An isoleucine on the face of a helix, with a lysine to either side, gave this site on the Helicobacter CRISPR-associated endoribonuclease Cas2 its character: a hydrophobic spot edged with positive charge, beside a strand carrying neighboring methionines. The binder was a nanobody, numbered here straight along its chain. Every effect on binding was inferred from computed models of the complex, and neither structures nor outcomes were measured.

Target sequence: MEEKFMRVLVMFDMPTSTKEDRKASAKFRKDLIKEGFMMLQFSVYMRICKGVASANNHIDRLYLYLPRKGHIRALILTEKQFDNMRLLLGQKSECERANAPRQLTLF

Starting nanobody: EVQLVESGGGLVQAGGSLRLSCVASGITSGLGFMAWYRQPPGNERDWVATIEGDDTDYADSVKGRFTVSRDNAKNTLYLQMNSLEPEDTATYYCWDNDNIIWGQGTLVTVSS

The two are predicted to dock like this:
């Protein structure tokens, strides 16, 4: 079976009302970066994974970094599903553009 | 607009050194939270190093061999890579967290 690249989206909200809460939020964001995630937009991070097994492994590893409070969700997408994400407002981030085919056959 | 351009990649023998550069253009307030990632051919992109102010951190696989630094006057991020091994072969990307932007990457090939 052909191994395909997958995308893991991590979405969260976390309280920020106390100094401890803000410190925990900042730490979790840095831990996501160190785990290979890239910020797609505020509180939404994405990682490129080779195969579903790698995607599940990276989600499982997030348990090492979980904060005490908040809601954290992870979703595995195919490359096609990620590419089909509709940007309803704003402009594409460069990480979205860098992964798209650049077949500019200009006509 | 903000753009990142990596350079300094190339072919090097095991045990050698390279210094990568990432020049940021369109920035008005200096470099903030920056990172290096790498992606081996046909594999996943993984984190290498971060820098924020004077605070640096490294992946275990490169600790002691790689050093991240910056020159705010030139809006340039550096990655000094020493004692290179074949496992370090990858396209290296710089990342600007504040502007949510990547560079195009620079290829490093380490031959045995």
């Amino acid at each position: 079976m052909e191994e395909k690249f997958m995308r893991v989206l991590v979405m969260f909200d976390m309280p920020t009302s106390t100094k401890e809460d803000r410190k925990a939020s900042a730490k979790f964001r840095k831990d996501l970066i160190k785990e290979g995630f890239m910020m797609l937009q505020f509180s939404v991070y994405m990682r490129i994974c080779k195969g579903v097994a790698s995607a599940n492994n990276h989600i499982d590893r997030l348990y090492l970094y979980l904060p005490r409070k908040g809601h954290i969700r992870a979703l595995i997408l195919t490359e096609k599903q990620f590419d089909n994400m509709r940007l309803l407002l704003g402009q594409k981030s460069e990480c979205e553009r860098a992964n798209a085919p650049r077949q500019l056959t200009l006509f | 607009e903000v753009q990142l351009v990596e350079s300094g990649g190339g072919l090097v023998q095991a045990g050698g050194s390279l210094r990568l550069s990432c020049v940021a253009s369109g920035i008005t307030s200096g470099l903030g939270f920056m990172a290096w990632y790498r992606q081996p051919p046909g594999n996943e992109r993984d984190w290498v190093a971060t820098i924020e102010g004077d605070d640096t951190d490294y992946a275990d696989s490169v600790k002691g061999r790689f050093t991240v630094s910056r020159d705010n006057a030139k809006n340039t991020l550096y990655l000094q890579m020493n004692s290179l091994e074949p496992e370090d072969t990858a396209t290296y990307y710089c990342w600007d967290n504040d502007n949510i932007i990547w560079g195009q990457g620079t290829l490093v090939t380490v031959s045995s």

At the start, the nanobody's Phe33 in CDR1 and Trp47 in the framework lay against that isoleucine, the target's Ile33. Its CDR2 residues Glu52 and Asp57 formed salt bridges with the flanking Lys30 and Lys34. On the target's strand, Met38 met the framework's Tyr37 and Trp102, while Met39 met Trp95 and Ile100 of CDR3. All edits were made in the nanobody.

The first variant, T50I in CDR2, brought a large predicted loss. Thr50 had only grazed the target's Ile33 and Lys34. Isoleucine swaps the threonine hydroxyl for more hydrocarbon, which might seem suited to that surface, but the complex could no longer be modelled with confidence. The old contacts did not explain why.

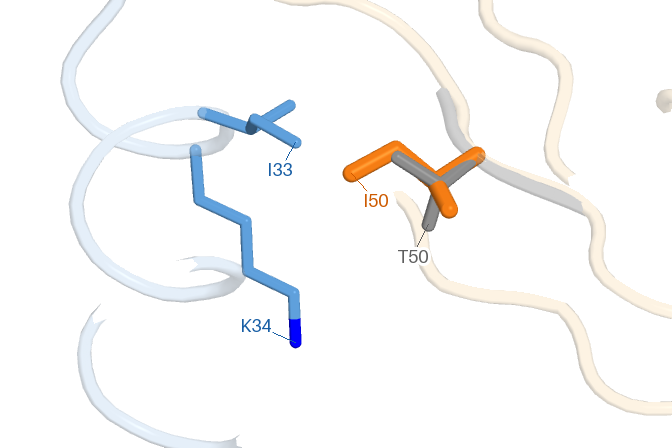
T50I laid onto the earlier design's pose near the target's Ile33 and Lys34, with the old side chain in gray, the new one in orange and target residues in blue. The close-ups each come from a single predicted structure, whose polar contacts are dashed; a bond that most other predictions lack is treated as absent in the text.

T50E, at the same position, was also expected to hurt badly. No reliable binding arrangement emerged. Although lysines were nearby, a carboxylate here may have been pressed against the target's nonpolar Ile33, where shedding water would be costly. The starting design stayed in place.

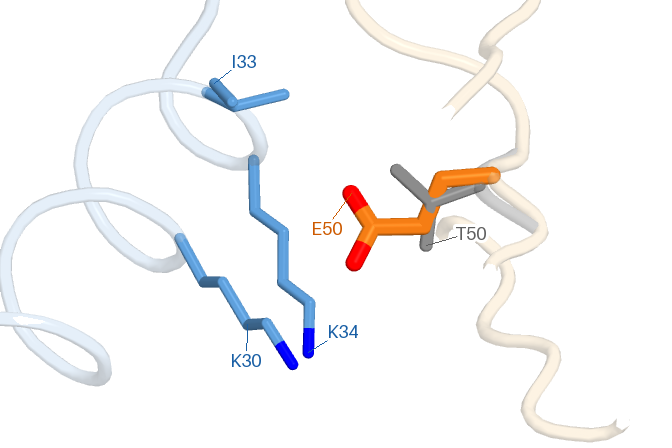
T50E laid onto the earlier design's pose, with the target's Lys30, Ile33 and Lys34.

D57E/I100N, pairing a CDR2 edit with a CDR3 edit, gave a predicted gain and became the best design so far. Glu57, longer than aspartate by a methylene, kept both the packing and the salt bridge with the target's Lys34. Asn100 rested on Met39 as the isoleucine had, and its amide added a hydrogen bond to that residue's backbone. Elsewhere, the nanobody's Trp95 reached the target's Ile33, Glu44 picked up Ile48, and Trp102 moved from Cys95 to Glu94. Because the edits came together, neither could be given the credit alone.

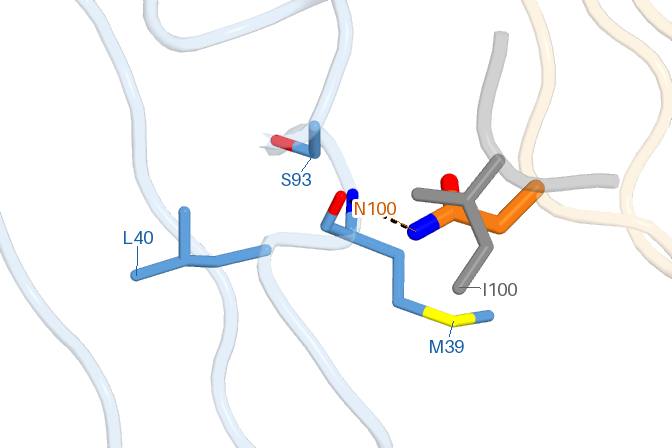
I100N beside the target's Met39, Leu40 and Ser93.

On this new background, F33I in CDR1 produced a large predicted loss. The phenylalanine had covered the target's Lys30 and Ile33, and with a smaller, branched side chain in its place the nanobody had no dependable pose. The interface at this stage may have relied on the ring's broad surface.

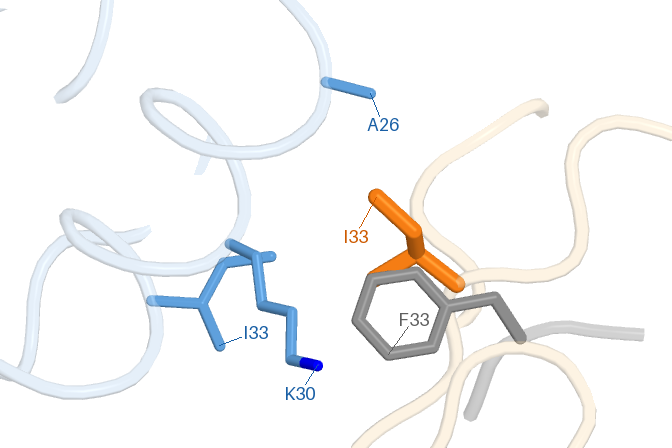
F33I with the target's Ala26, Lys30 and Ile33.

N97E in CDR3 was expected to hurt severely. Asn97 had made only glancing contact with the target's Ile33 and Met39, and the glutamate variant could not be placed with any certainty. A charge facing those nonpolar side chains without a well-placed partner was one possible cause.

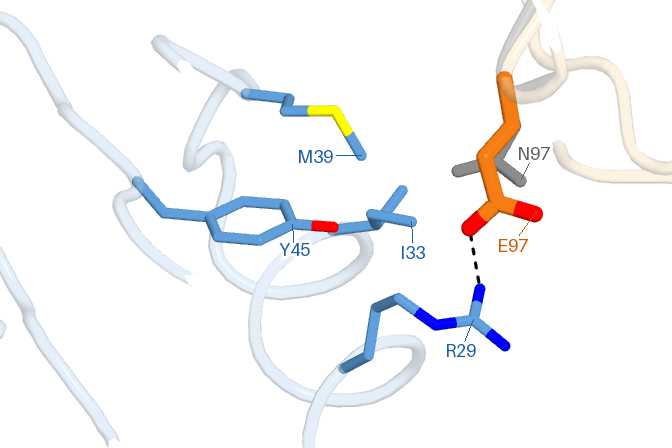
N97E among the target's Arg29, Ile33, Met39 and Tyr45.

T50I was then tried on the D57E/I100N design, where it yielded a predicted gain and was carried forward. Whereas Thr50 had just brushed the target's Ile33, Ile50 packed against both that residue and Lys30, whose long hydrocarbon stem can serve as a nonpolar surface. The whole nanobody shifted. Its Phe33 reached the target's Arg29, its Arg45 met Glu94, and its Asp55 formed a salt bridge with Lys30. In exchange, its Tyr37 let go of the target's Ile33 and Gly36 and lost a hydrogen bond to the Phe37 backbone. Since the same edit had fared poorly in the starting design, its value evidently depended on the edits already present.

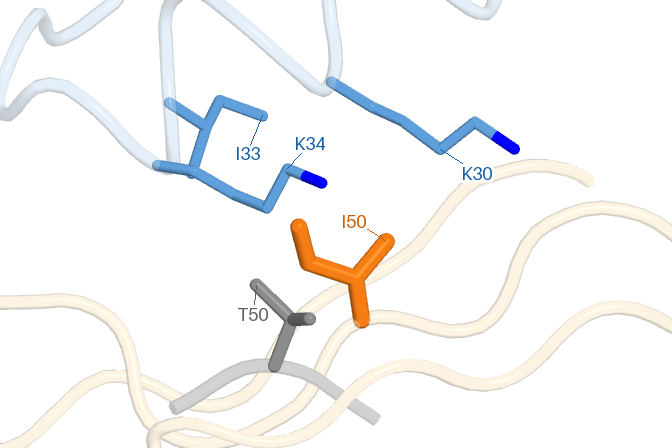
T50I with the target's Lys30, Ile33 and Lys34.

With Ile50 now in place, E57M led to a large predicted loss. Glu57 had both leaned on the target's Lys34 and paired with its charge. Methionine has a similar reach but cannot form a salt bridge, and the model no longer settled on a trustworthy complex.

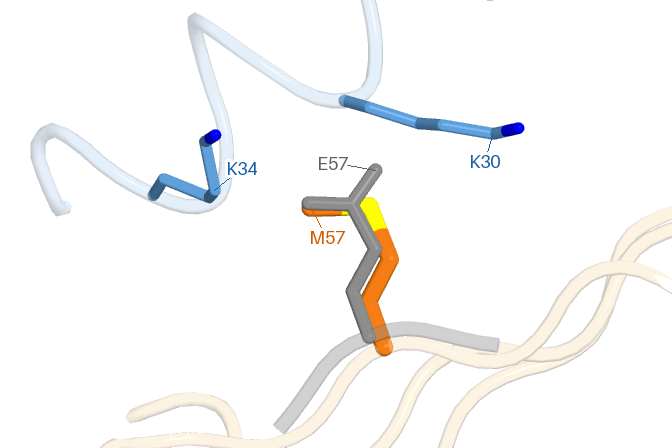
E57M near the target's Lys30 and Lys34.

For N100L, too, the predicted loss was large. In the shifted pose Asn100 lay against the target's Met39, and leucine, though close in size, left the docking uncertain. Hydrophobicity alone was an unlikely explanation, since the starting design had carried isoleucine here. The shape of the side chain or the loss of the amide may have mattered in this pose.

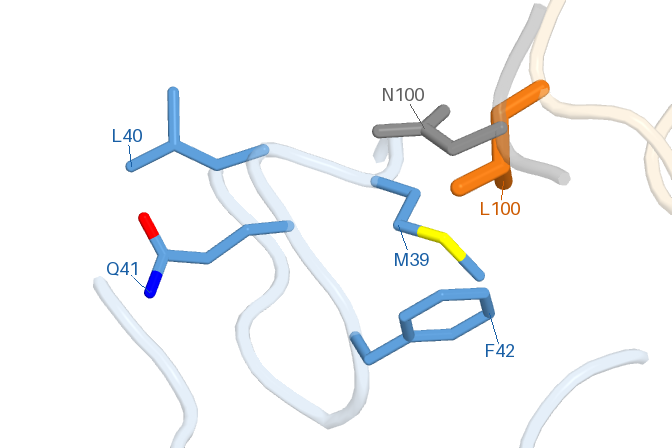
N100L beside the target's Met39, Leu40, Gln41 and Phe42.

E57W was expected to hurt heavily. An indole ring can lie along a lysine, but replacing the glutamate removed the salt bridge to the target's Lys34, and no convincing pose remained. Aspartate and glutamate had both served here while methionine and tryptophan had not, which pointed to negative charge as the feature that counted.

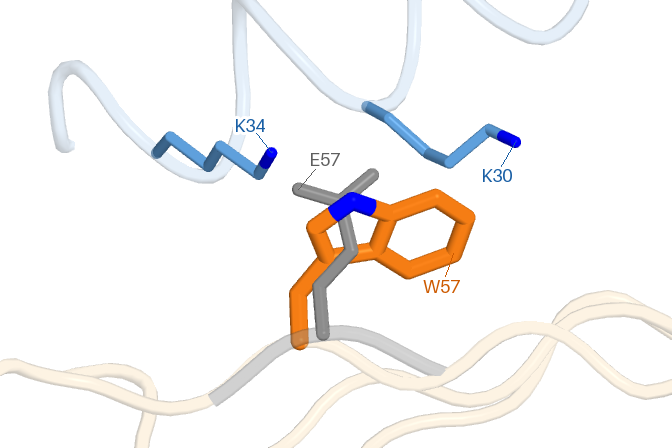
E57W near the target's Lys30 and Lys34.

Returning to CDR3, N100K carried a large predicted loss. Lysine put a long, positively charged chain where the compact asparagine had touched the target's Met39, and the binding arrangement became unclear. Extra positive charge may have been a poor match for a site already rich in it.

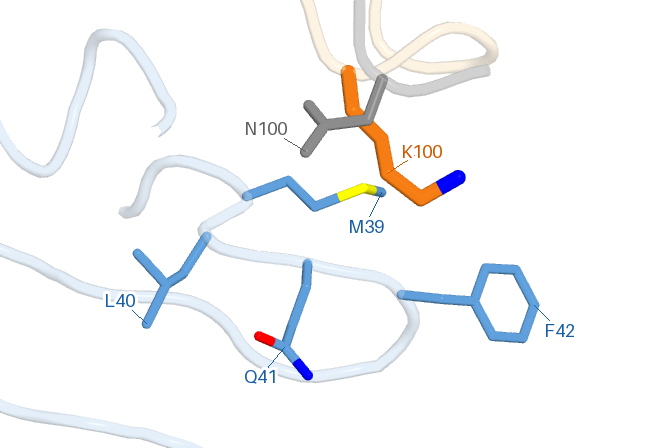
N100K beside the target's Met39, Leu40, Gln41 and Phe42.

F33Y added only a hydroxyl, yet it was expected to hurt greatly. Phe33 had packed against the target's Arg29, Lys30 and Ile33. Tyr33 made a hydrogen bond to the Lys30 backbone but gave up that packing, and the nanobody's Asp55 lost its salt bridge to Lys30. Accommodating the hydroxyl apparently drew the ring off the helix, at a cost the new bond did not repay.

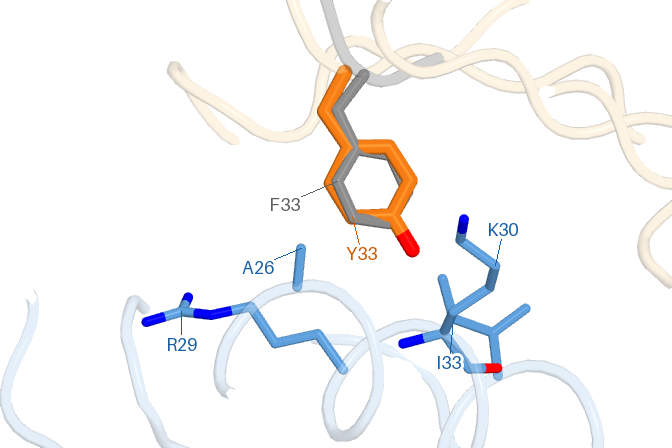
F33Y with the target's Ala26, Arg29, Lys30 and Ile33.

A large predicted loss followed from I50W. Tryptophan kept the contact with the target's Lys30 but lost the one with Ile33, and the nanobody moved. Some earlier interactions returned, including those of its Tyr37 with the target's Ile33 and Phe37 backbone, and a salt bridge from its Glu44 to Arg47. However, its Phe33 left Arg29, its Arg45 left Glu94, and its Gln39 lost a hydrogen bond to the Ala98 backbone. The indole was probably too bulky for the seating that isoleucine had allowed.

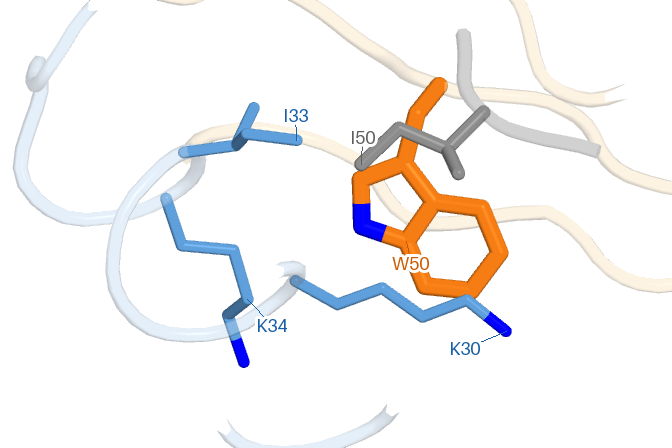
I50W with the target's Lys30, Ile33 and Lys34.

F33K was likewise expected to do substantial harm. The ring that had spanned the target's Arg29, Lys30 and Ile33 gave way to a flexible cation, and no credible complex was obtained. Repulsion from the arginine and lysine, on top of lost nonpolar contact, was a plausible reason.

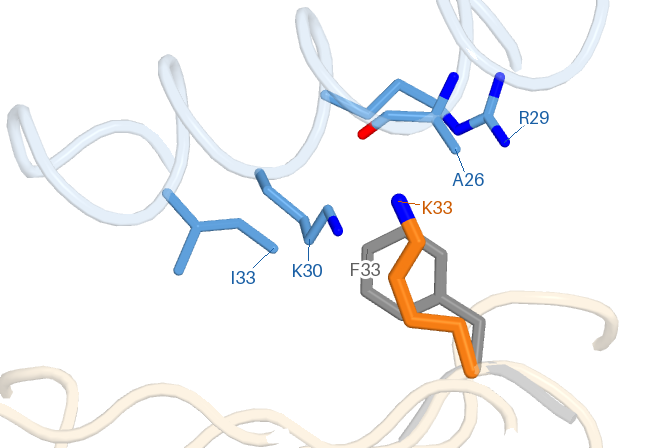
F33K laid onto the earlier design's pose, with the target's Ala26, Arg29, Lys30 and Ile33.

N100S resulted in a large predicted loss. Serine is polar like asparagine but shorter, so it may have fallen short of the target's Met39; the model was too uncertain to show this. Together with leucine and lysine, it suggested that neither similar size nor polarity was enough to stand in for Asn100.

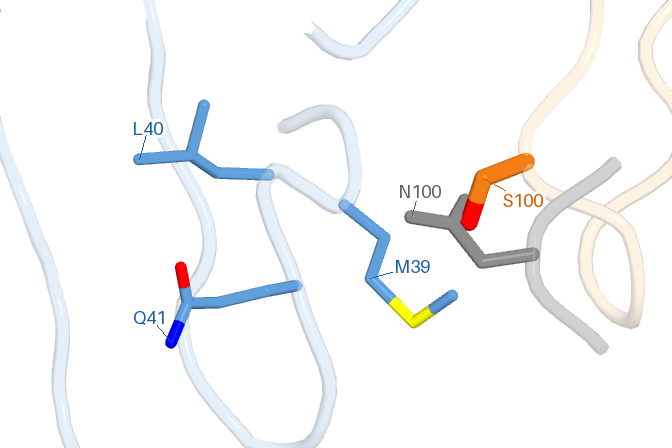
N100S beside the target's Met39, Leu40 and Gln41.

D55E in CDR2 left predicted binding essentially unchanged. Glutamate made the same salt bridge to the target's Lys30 as aspartate had, presumably because the flexible lysine could meet an acid of either length. The best design so far kept Asp55.

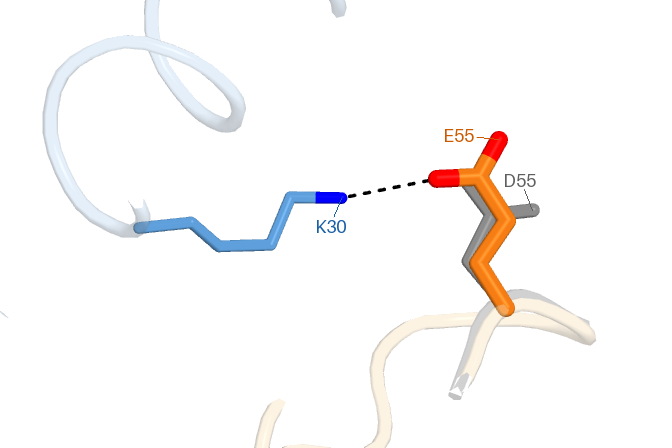
D55E with the target's Lys30.

The double edit I50F/W95R was expected to hurt considerably. Ile50 had packed on the target's Lys30 and Ile33, and Trp95 had spanned Ile33 and Met39, linking helix to strand. With a larger ring at one position and a charge at the other, the nanobody found no secure placement. Either edit could have disturbed the hydrophobic center, and their effects could not be separated.

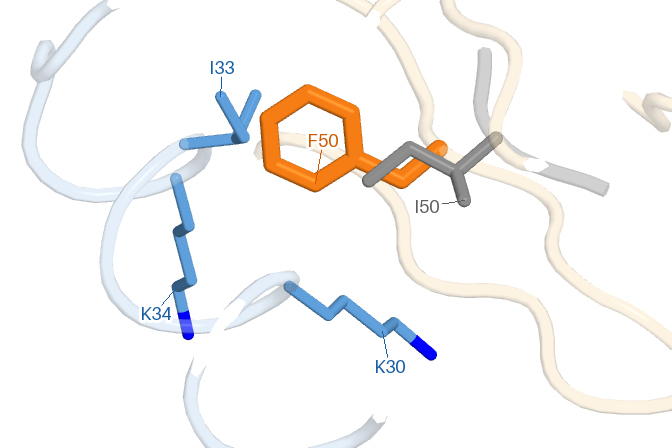
I50F with the target's Lys30, Ile33 and Lys34.

N97E was tried again, now in the presence of Ile50, and this time it was expected to help. Asn97 had been only loosely in touch with the target's Arg29, Met39, Phe42 and Tyr45. The longer Glu97 packed against Arg29 and Met39, formed a salt bridge with Arg29 and hydrogen-bonded to Tyr45. The shift that accompanied T50I had probably brought these partners within reach, giving the carboxylate support it had lacked earlier. This variant became the best design so far.

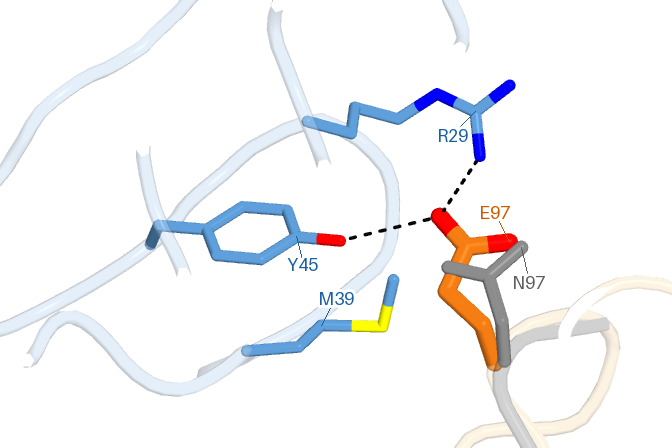
N97E with the target's Arg29, Met39 and Tyr45.

Revisited on that design, F33I made no appreciable difference to predicted binding. The new isoleucine still packed on the target's Arg29 and Lys30, and traded the target's Ile33 for Ala26. The nanobody's Ile50 gained contact with Lys34, while its Asp55 lost the salt bridge to Lys30. With Ile50 and Glu97 also holding the helix, the ring seemed less essential than before, but there was no advantage in replacing it and Phe33 stayed.

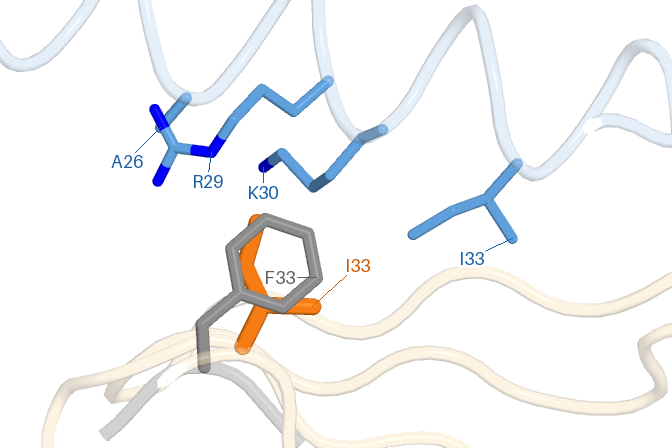
F33I with the target's Ala26, Arg29, Lys30 and Ile33.

W95Y/N100Y, both in CDR3, incurred a large predicted loss. Trp95 had covered the target's Ile33 and Met39, while Asn100 packed on Met39 and by now hydrogen-bonded to the Leu40 backbone. The edits shrank one side chain and enlarged the other, and the resulting complex could not be modelled reliably. Lost coverage or crowding along the strand might have been responsible, but neither edit was tested alone.

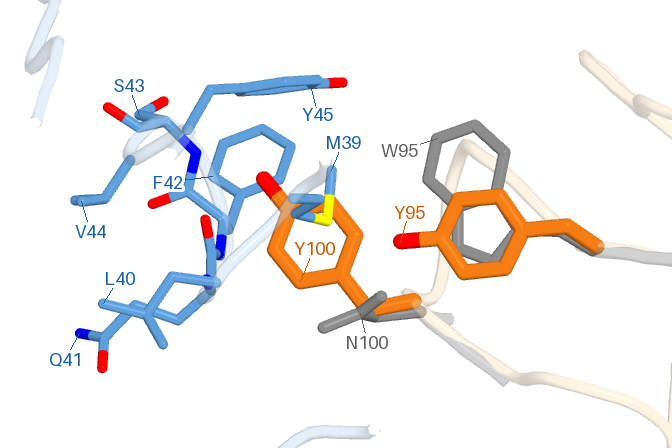
N100Y and W95Y laid onto the earlier design's pose, along the target's residues from Met39 to Tyr45.

The best design overall was T50I/D57E/N97E/I100N, which had a confidently modelled interface and a large predicted gain over the starting nanobody.

Final nanobody: EVQLVESGGGLVQAGGSLRLSCVASGITSGLGFMAWYRQPPGNERDWVAIIEGDDTEYADSVKGRFTVSRDNAKNTLYLQMNSLEPEDTATYYCWDEDNNIWGQGTLVTVSS

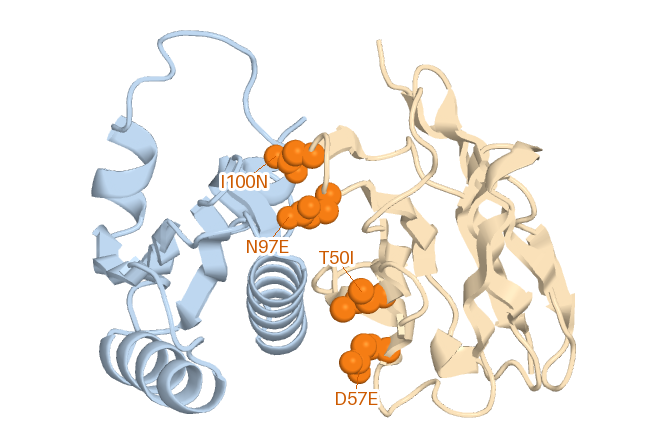
The whole final complex, with the target in pale blue, the nanobody in pale orange and the side chains that differ from the start as orange spheres.

Taken together, the predictions favored a nonpolar center surrounded by acids. The nanobody's Phe33, Trp47, Ile50 and Trp95 gathered around the target's Ile33. Position 50 did best with a medium-sized aliphatic side chain, and position 33 with phenylalanine, although isoleucine matched it once the rest of the interface was in place. Around this center, the target's Lys30 paired with Glu52 and with either acid at position 55, Lys34 called for an acid at position 57, and Arg29 and Tyr45 suited glutamate at position 97. Along the target's strand, the preferred partner at position 100 was asparagine, able to touch Met39 and bond to the neighboring backbone. The framework completed the interface, with Tyr37 and Trp102 on the target's Met38 and Arg45 paired with its Glu94.

The predictions disfavored removing the charge at position 57, placing tyrosine or lysine at 33, putting glutamate or tryptophan at 50, and exchanging Asn100 for leucine, lysine or serine. Both double edits that replaced Trp95 also fared poorly. These preferences depended on context: Ile50 was favored only after D57E/I100N, and Glu97 only after Ile50, so an edit rejected in one background could be worth another trial once the surrounding interface had changed.